# Fitting a minibinder to a YopX domain

Let's begin with the surface our binder covers. On the target, a YopX protein domain-containing protein, it spans an acidic loop, a strand rich in glycine and a helical stretch, mixing charged side chains with nonpolar ones.

Here is the target: MSEMYGWIITKDVLFEKGDHREWETDETGTMGGHNTTFTKEDILKGVTFQMYDDDMNLYYEGKIIGDYDGFEPLDDFGMPNAGCTSIWYDGKRL

And here is the starting minibinder, 85 residues long: QVSVMTDEEDVWLRLPLPRPAPGEDDPAEDVEVEVPGDPPRVIRVRRFSDGRVEAELGGEVRVRVNRNPAATIAFVRFPREAFAQ

Predicted complex (target, then binder):
């Protein structure tokens, strides 16, 4: 169980490529976390992750710090918001 | 469940969403989401069939379009001063 963590979406890959519907919002800059006073600056120095869908389309890149198990950006955001199914650290699927 | 994340200028909220709207131009029944505080703040959340989400805090309205129209949550950003009141 994670006690304190923070993450930020640093790149919305579909939006950056223009591979999005007209109404969709650029998700870059979205922040999430739990029991934390981490600043945006702190989180930006964190560990990089990528989130993909089932077809290995890259949706998001972001950063995370704190006492995390690694699934938090996927569980908090990628899956319920966009249907991402995997999160990757250092080129390895978690 | 509601979570709160704060940076220097903004407050990010992870808000539960109401059911998807029944018609193209009709919003779903809104949901009032209580955010912890003293006093607690109430945010009214509406979802439209096209994926738009409106979140209202006081008189301020924020609009977001989720990538998944059937999403069960939304992350919504408000300026810190809107939340300090």
């Amino acid at each position: 169980m994670s006690e304190m963590y923070g993450w930020i979406i640093t790149k919305d890959v579909l939006f950056e490529k223009g591979d999005h519907r007209e109404w969709e919002t650029d998700e870059t800059g979205t922040m999430g976390g739990h029991n934390t006073t981490f600043t945006k600056e702190d989180i930006l120095k964190g560990v990089t992750f990528q989130m993909y869908d089932d077809d290995m389309n890259l949706y998001y890149e972001g950063k995370i710090i704190g006492d995390y198990d690694g699934f938090e950006p996927l569980d908090d955001f990628g899956m319920p918001n966009a249907g991402c199914t995997s999160i990757w650290y250092d080129g390895k699927r978690l | 469940q509601v979570s709160v994340m704060t940076d220097e200028e903004d407050v990010w909220l992870r808000l539960p969403l109401p059911r998807p709207a029944p018609g193209e131009d009709d919003p779903a029944e809104d949901v009032e989401v209580e955010v912890p505080g003293d006093p607690p703040r109430v945010i009214r959340v509406r979802r439209f069939s096209d994926g738009r989400v409106e979140a209202e805090l006081g008189g301020e309205v924020r609009v977001r379009v989720n990538r998944n129209p059937a999403a069960t949550i939304a992350f919504v950003r408000f300026p810190r001063e809107a939340f300090a009141q």

Every structure and outcome we discuss is computed, and none has been confirmed by experiment.

At the outset, the binder's M5, D7 and W12 gather around target M31, while its R14 hydrogen-bonds to the backbone of target D76. Binder R64 and R67 pair with acidic side chains, and I73 and F75, on the binder's seventh strand, lie against the helical stretch. This design is our first running best.

## Trial 1: R67Y, P69F, A71P

We start with R67Y, P69F and A71P, all in the loop between the binder's sixth and seventh strands. Together they are predicted to impair binding severely.

R67 had formed salt bridges with target D12 and E24, which neutral tyrosine cannot do. A71 had rested on target N81, and P69 had no lasting partner. The variant finds no reliable placement, so lost charge is only one suspect, alongside a loop reshaped by relocating its proline. We keep the starting design.

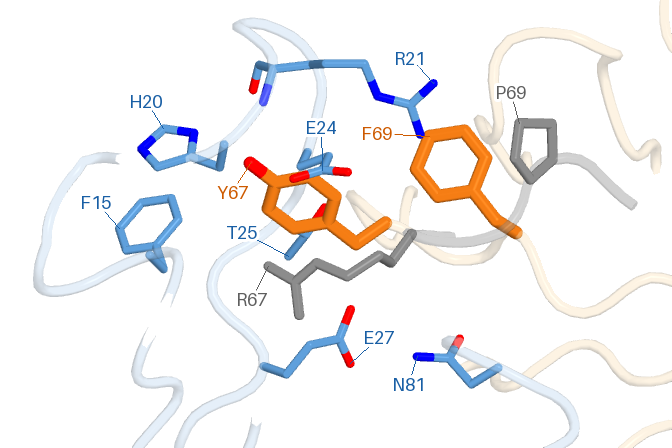
R67Y and P69F are overlaid on the earlier pose near target F15, E24 and N81, with old side chains gray, new ones orange and target residues blue. The close-ups each come from a single predicted structure, whose polar contacts are dashed; the description keeps to bonds found in a majority of the models.

## Trial 2: D7T, V65A, N68Y

The loop edits D7T, V65A and N68Y are predicted to be very harmful as a group.

In the running best, D7 touches target M31, V65 meets target W23 and E24, and N68 sits against target A82. Alanine may offer too little surface, or tyrosine too much, but without a trustworthy complex we cannot tell. All are discarded.

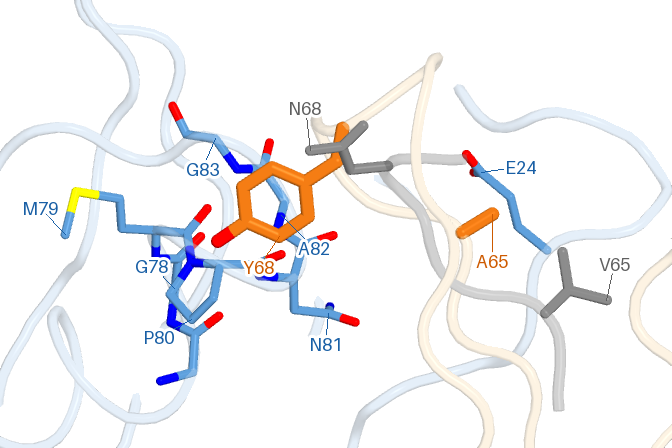
N68Y and V65A are laid onto the earlier pose beside target E24, N81 and A82.

## Trial 3: R64K

On the binder's sixth strand, R64K is predicted to improve binding.

Lysine keeps arginine's salt bridge to target E27, while also resting against target T25 and hydrogen-bonding to target N81. Next door, binder V65 gains a backbone hydrogen bond with target T25, although binder F75 loses touch with target D76. The slimmer side chain plausibly lets this segment settle against the acidic loop. This becomes the running best.

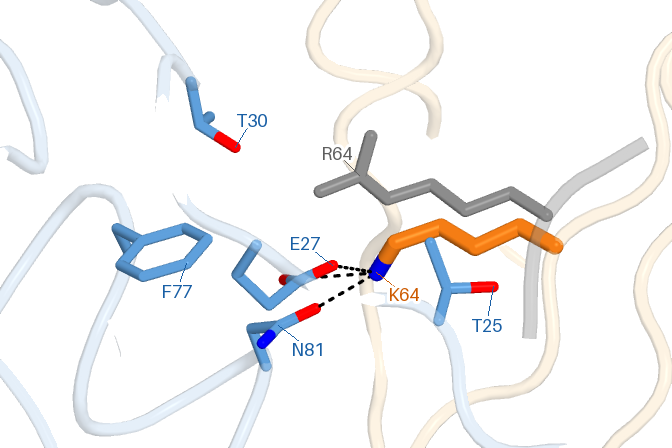
R64K is shown with target T25, E27 and N81.

## Trial 4: V65L, N66H, N68A

Just past that strand, V65L, N66H and N68A are predicted to impair binding greatly.

V65 had combined its backbone bond with packing against target W23 and E24. N66 only grazed target N81, and N68 began beside target A82. Asparagines often support tight turns, so the loop's shape may suffer, but the variant's position is too uncertain to check. We leave these edits behind.

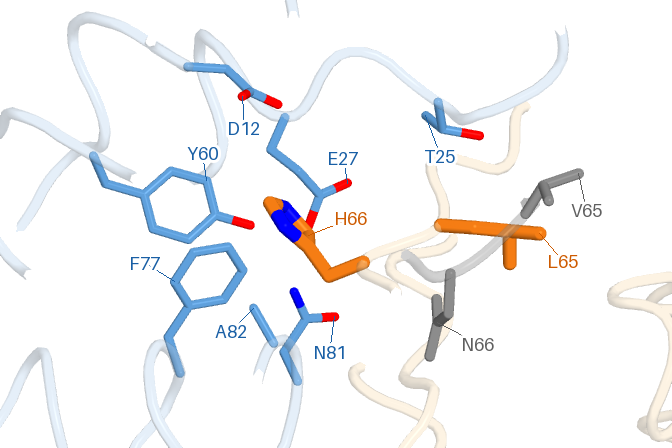
N66H and V65L are superimposed on the earlier pose near target T25, E27 and N81.

## Trial 5: Q1Y, D7I, E8Q

Near the binder's amino terminus we have Q1Y, D7I and E8Q, a combination predicted to be strongly harmful.

Of these loop residues, only D7 reached the target, brushing its M31 and K40. Removing negative charge near that lysine might matter, but such faint contacts hardly explain why no dependable complex emerges. The running best stands.

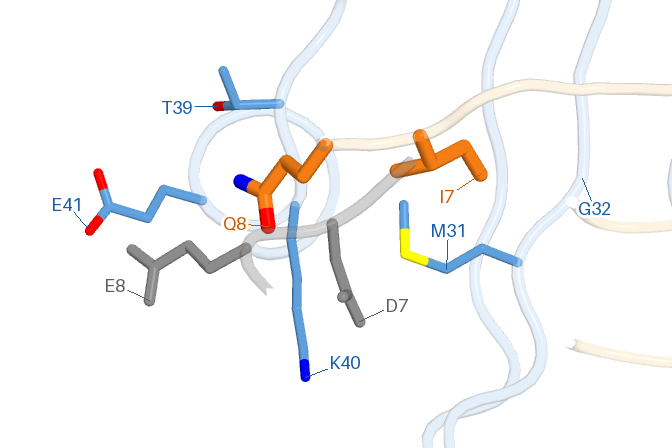
D7I and E8Q are overlaid on the earlier pose beside target M31 and K40.

## Trial 6: V63R, N66P, F75Y

Next come V63R, N66P and F75Y, which together are predicted to be helpful.

Binder positions 63 and 66 still only graze target T25 and N81, respectively. Tyrosine 75 preserves phenylalanine's packing against target W7, T30, M31 and F77, and reaches target D76 as well. Elsewhere, binder R67 settles against target Y59 and A82, and binder N68 forms a backbone hydrogen bond with target N81.

Proline may steady the loop while tyrosine covers more surface, though we cannot separate their contributions. All three edits join R64K in the running best.

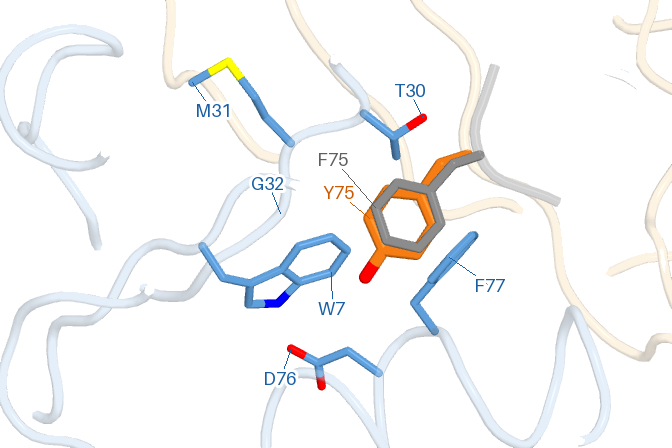
F75Y is shown among target W7, T30, M31, D76 and F77.

## Trial 7: V65R

By itself, the loop edit V65R is predicted to impair binding sharply.

Valine had lain against target W23 and E24, its backbone bonded to target T25. Arginine is longer, flexible and charged, and this version of the binder may be unable to accommodate it. With no convincing placement to inspect, that remains an inference. The running best is unchanged.

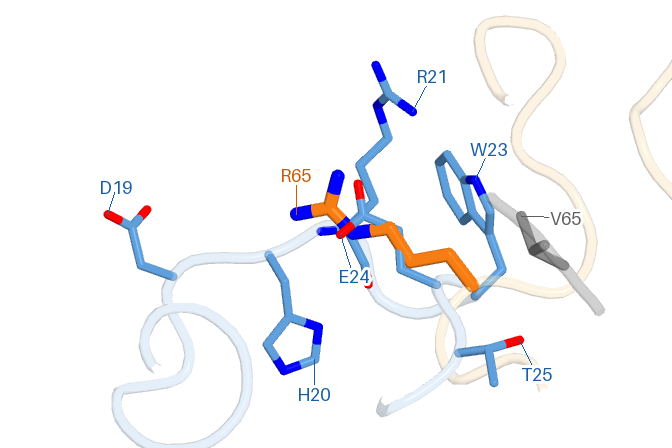
V65R is laid onto the earlier pose near target R21, W23, E24 and T25.

## Trial 8: M5R, K64E, V65A

Now take M5R, K64E and V65A. The set is predicted to be highly harmful.

M5, on the binder's first strand, had only skimmed target T36. K64E puts a negative charge where lysine paired with target E27, and V65A trims the side chain facing target W23 and E24. Repulsion from the acidic loop is a reasonable guess, but the edits are entangled and the complex is poorly defined. None is kept.

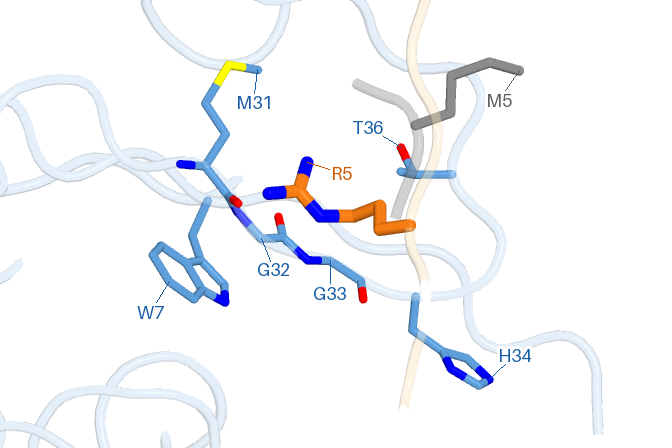
M5R is superimposed on the earlier pose beside target M31, G32 and T36.

## Trial 9: I73T

On the seventh strand, I73T is predicted to impair binding by a wide margin.

Isoleucine had pressed against target P80 and N81, whereas threonine merely brushes them and target D76. The backbone hydrogen bonds from binder 73 to target N81 and from binder T72 to target P80 disappear. New hydrogen bonds, from binder P66 to target R21 and binder Y75 to target D76, apparently do not compensate. This site seems to need more nonpolar bulk than threonine offers, and isoleucine stays.

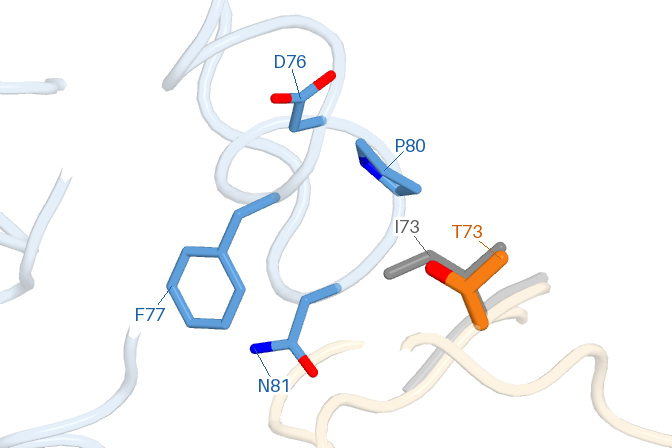
I73T is shown with target D76, F77, P80 and N81.

## Trial 10: W12N, P27V, V65R

Here W12N, P27V and V65R arrive together, and they are predicted to improve binding.

On the second strand, the smaller N12 keeps contact with target M31 but releases target G29 and T30. Binder loop position 27 has no steady contact before or after. R65 lies along target R21, W23 and E24, hydrogen-bonds to the backbone of target E22, and switches its own backbone pairing from target T25 to W23. Binder F48, R52 and R63 also close around that tryptophan, whose broad ring suits both aromatic and arginine side chains.

There are apparent costs: R65 sits near the like-charged target R21, binder R67 loses its salt bridge to target E24, and binder Y75 leaves target D76.

Remember that V65R alone is predicted to be very harmful. Its effect evidently depends on one or both companions; perhaps removing the bulky W12 lets the binder resettle. We carry all three forward.

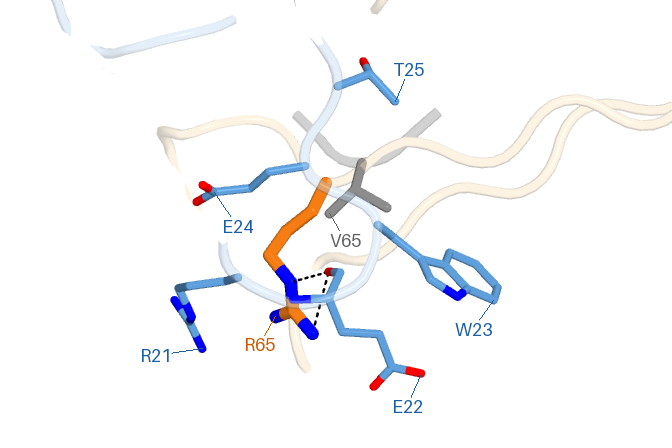
V65R is shown beside target R21, E22, W23 and E24.

## Trial 11: K64Q

Back on the sixth strand, K64Q is predicted to be harmless, leaving binding about the same.

Glutamine gives up the salt bridge to target E27 and only lightly touches target W23, T25 and E27. The charge pair therefore seems dispensable here, perhaps because water competes for it. With no clear gain, we retain lysine.

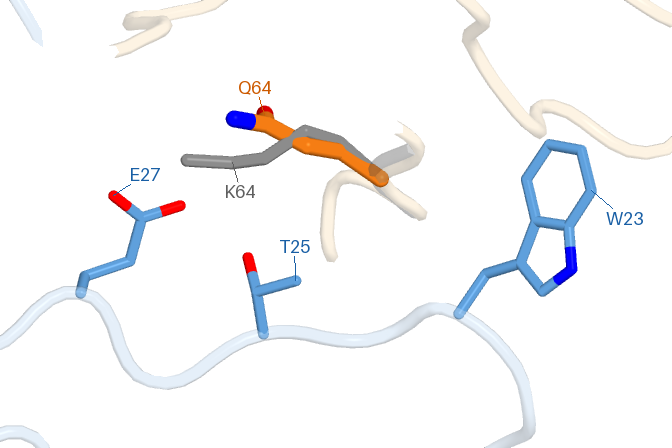
K64Q is shown with target W23, T25 and E27.

## Trial 12: F48Y, R67S, Y75H

Combining F48Y, R67S and Y75H is predicted to impair binding substantially.

On the fourth strand, residue 48 loses its hold on target W23. R67 had paired with target D12, hydrogen-bonded to target Y60 and lain against target L14, Y59 and A82; the short serine instead contacts target P80 and N81. Histidine 75 keeps target W7 and F77 and bonds to target D76, but lets go of target T30 through G32.

The binder shifts, its D7 pairing with target K40 as its R14 leaves target D76. The new polar contacts probably cannot replace so much packing. We drop the set.

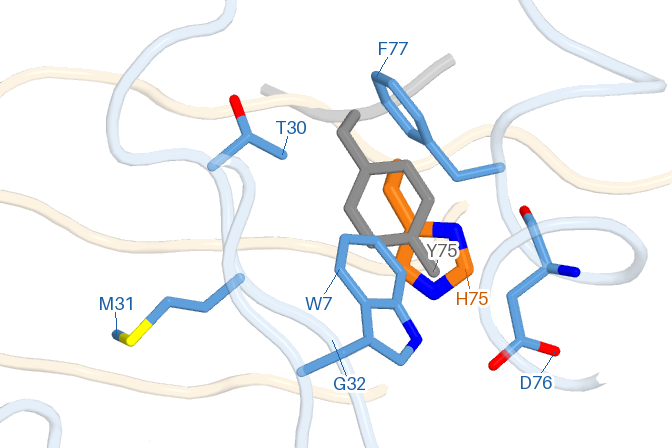
Y75H is shown among target W7, M31, D76 and F77.

## Trial 13: D26A

The single edit D26A, in a binder loop, is predicted to be severely harmful.

This aspartate had no persistent contact with the target, yet the variant cannot be placed reliably. The contacts do not explain this, although aspartates can stabilize a loop from within. D26 remains.

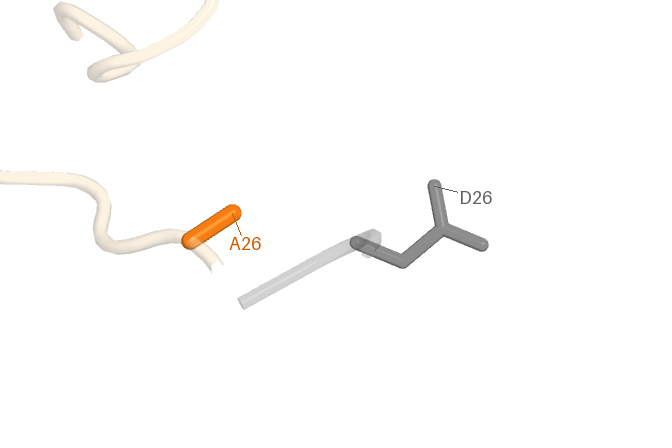
D26A is overlaid on the earlier pose, with no target residue near enough to draw.

## Trial 14: K64H, I73H, Y75K

The strand edits K64H, I73H and Y75K are jointly predicted to impair binding heavily.

H64 trades the salt bridge with target E27 for a hydrogen bond to target T25. H73 only skims target P80 and N81, where isoleucine had packed against both and against target F77. K75 retains target T30 and F77 and bonds to the backbone of target M31, but loses target W7.

Salt bridges appear from binder D7 to target K40 and binder R67 to target E24, but again polar gains seem a poor exchange for nonpolar fit. The running best holds.

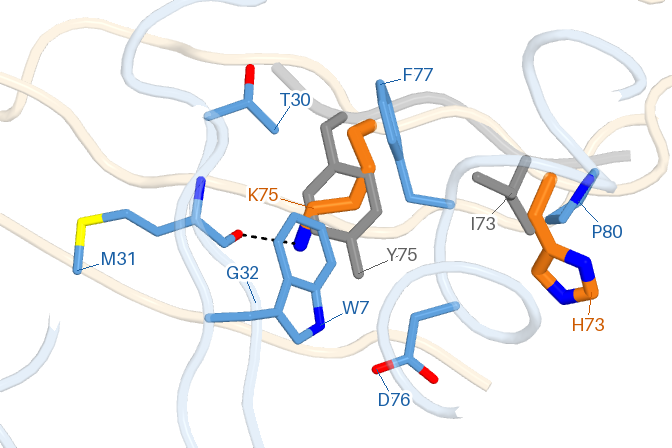
Y75K and I73H are shown with target W7, M31, F77 and P80.

## Trial 15: K64W

With K64W we try a large aromatic side chain, and it is predicted to be very harmful.

Tryptophan loses the pairing with target E27 and scarcely reaches target W23 and T25. Binder N68 gains contacts with target P80 and N81, but binder P66 and A71 stop packing against that asparagine, as does binder R14 against target D76. Since glutamine also lacks the salt bridge and is tolerated, bulk is the likelier problem. We keep lysine.

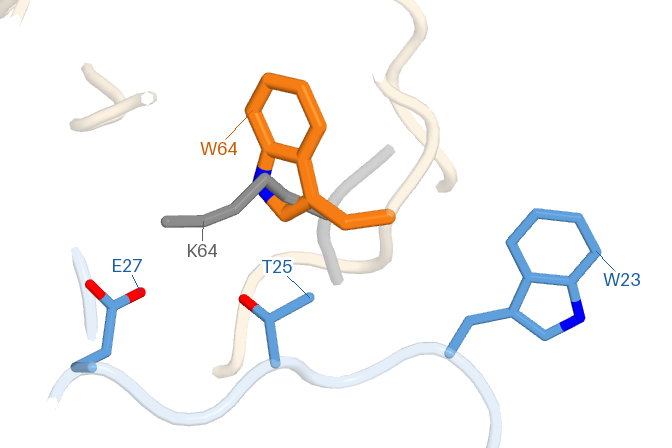
K64W is shown beside target W23, T25 and E27.

## Trial 16: R14K, R65N, I73H

Taken together, R14K, R65N and I73H are predicted to impair binding drastically.

Each replaces an engaged residue: R14 on the second strand at target D76, R65 along target R21 through E24, and I73 against target F77, P80 and N81. Shorter reach or lost nonpolar surface could be responsible, but no credible arrangement emerges to tell us. These edits are set aside.

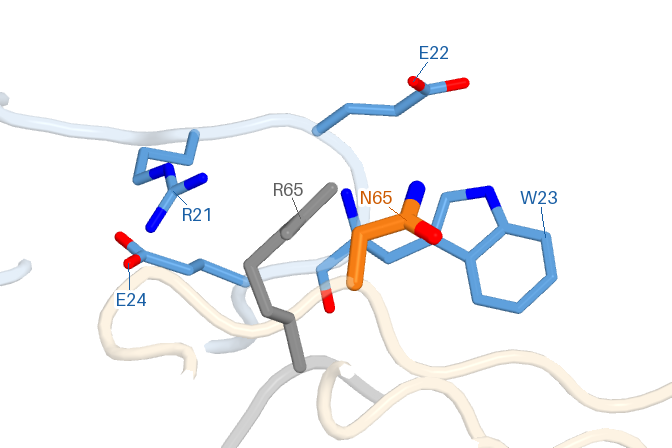
R65N is laid onto the earlier pose near target R21, E22, W23 and E24.

## Trial 17: F48P, E54K, I73L

Now consider F48P, E54K and I73L, a set predicted to be strongly harmful.

F48 and E54, on the fourth and fifth strands, had both touched target W23. Proline removes a ring suited to that contact and tends to disrupt strands, while lysine reverses a charge. Leucine changes the branching that faced target F77, P80 and N81. The variant's placement is uncertain, so we blame no single edit and keep none.

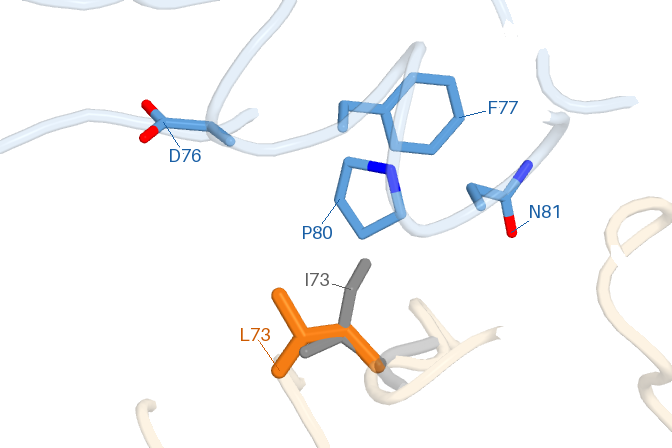
I73L is shown with target D76, F77, P80 and N81.

## What this target wants

The overall best design comes from trial 10 and carries W12N, P27V, V63R, R64K, V65R, N66P and F75Y. It is predicted to bind far better than the start, with a confidently modelled interface.

Here is its sequence: QVSVMTDEEDVNLRLPLPRPAPGEDDVAEDVEVEVPGDPPRVIRVRRFSDGRVEAELGGEVRRKRPRNPAATIAYVRFPREAFAQ

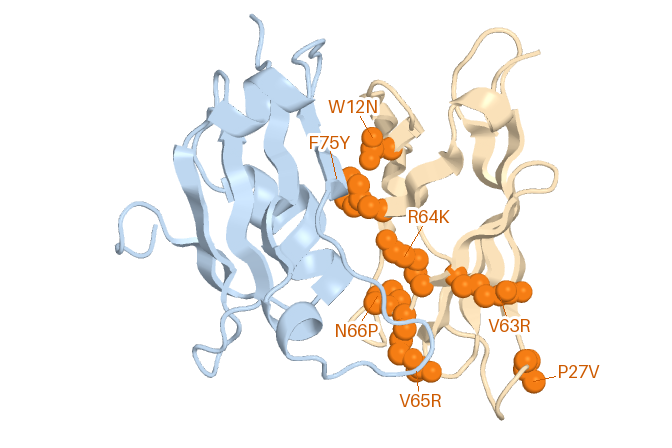
The whole final complex shows the target in pale blue and the binder in pale orange, with side chains that differ from the start as orange spheres.

The predictions favor a nonpolar center: isoleucine at binder 73 against target F77, P80 and N81, and an aromatic ring such as tyrosine at 75 against target W7, M31 and F77. Around it, the best design keeps binder R67 reaching target D12 and Y60, binder R14 at target D76, and backbone hydrogen bonds to target P80 and N81.

They also favor surrounding target W23 with binder F48, R52, E54, R63 and R65, although R65 succeeds only in the company of W12N and P27V. At binder 64, they prefer a slender polar side chain, either lysine or glutamine.

What they discourage is tryptophan at 64, threonine at 73, combinations that trade packing for scattered polar contacts, and assuming that a residue away from the interface, like binder D26, is free to change.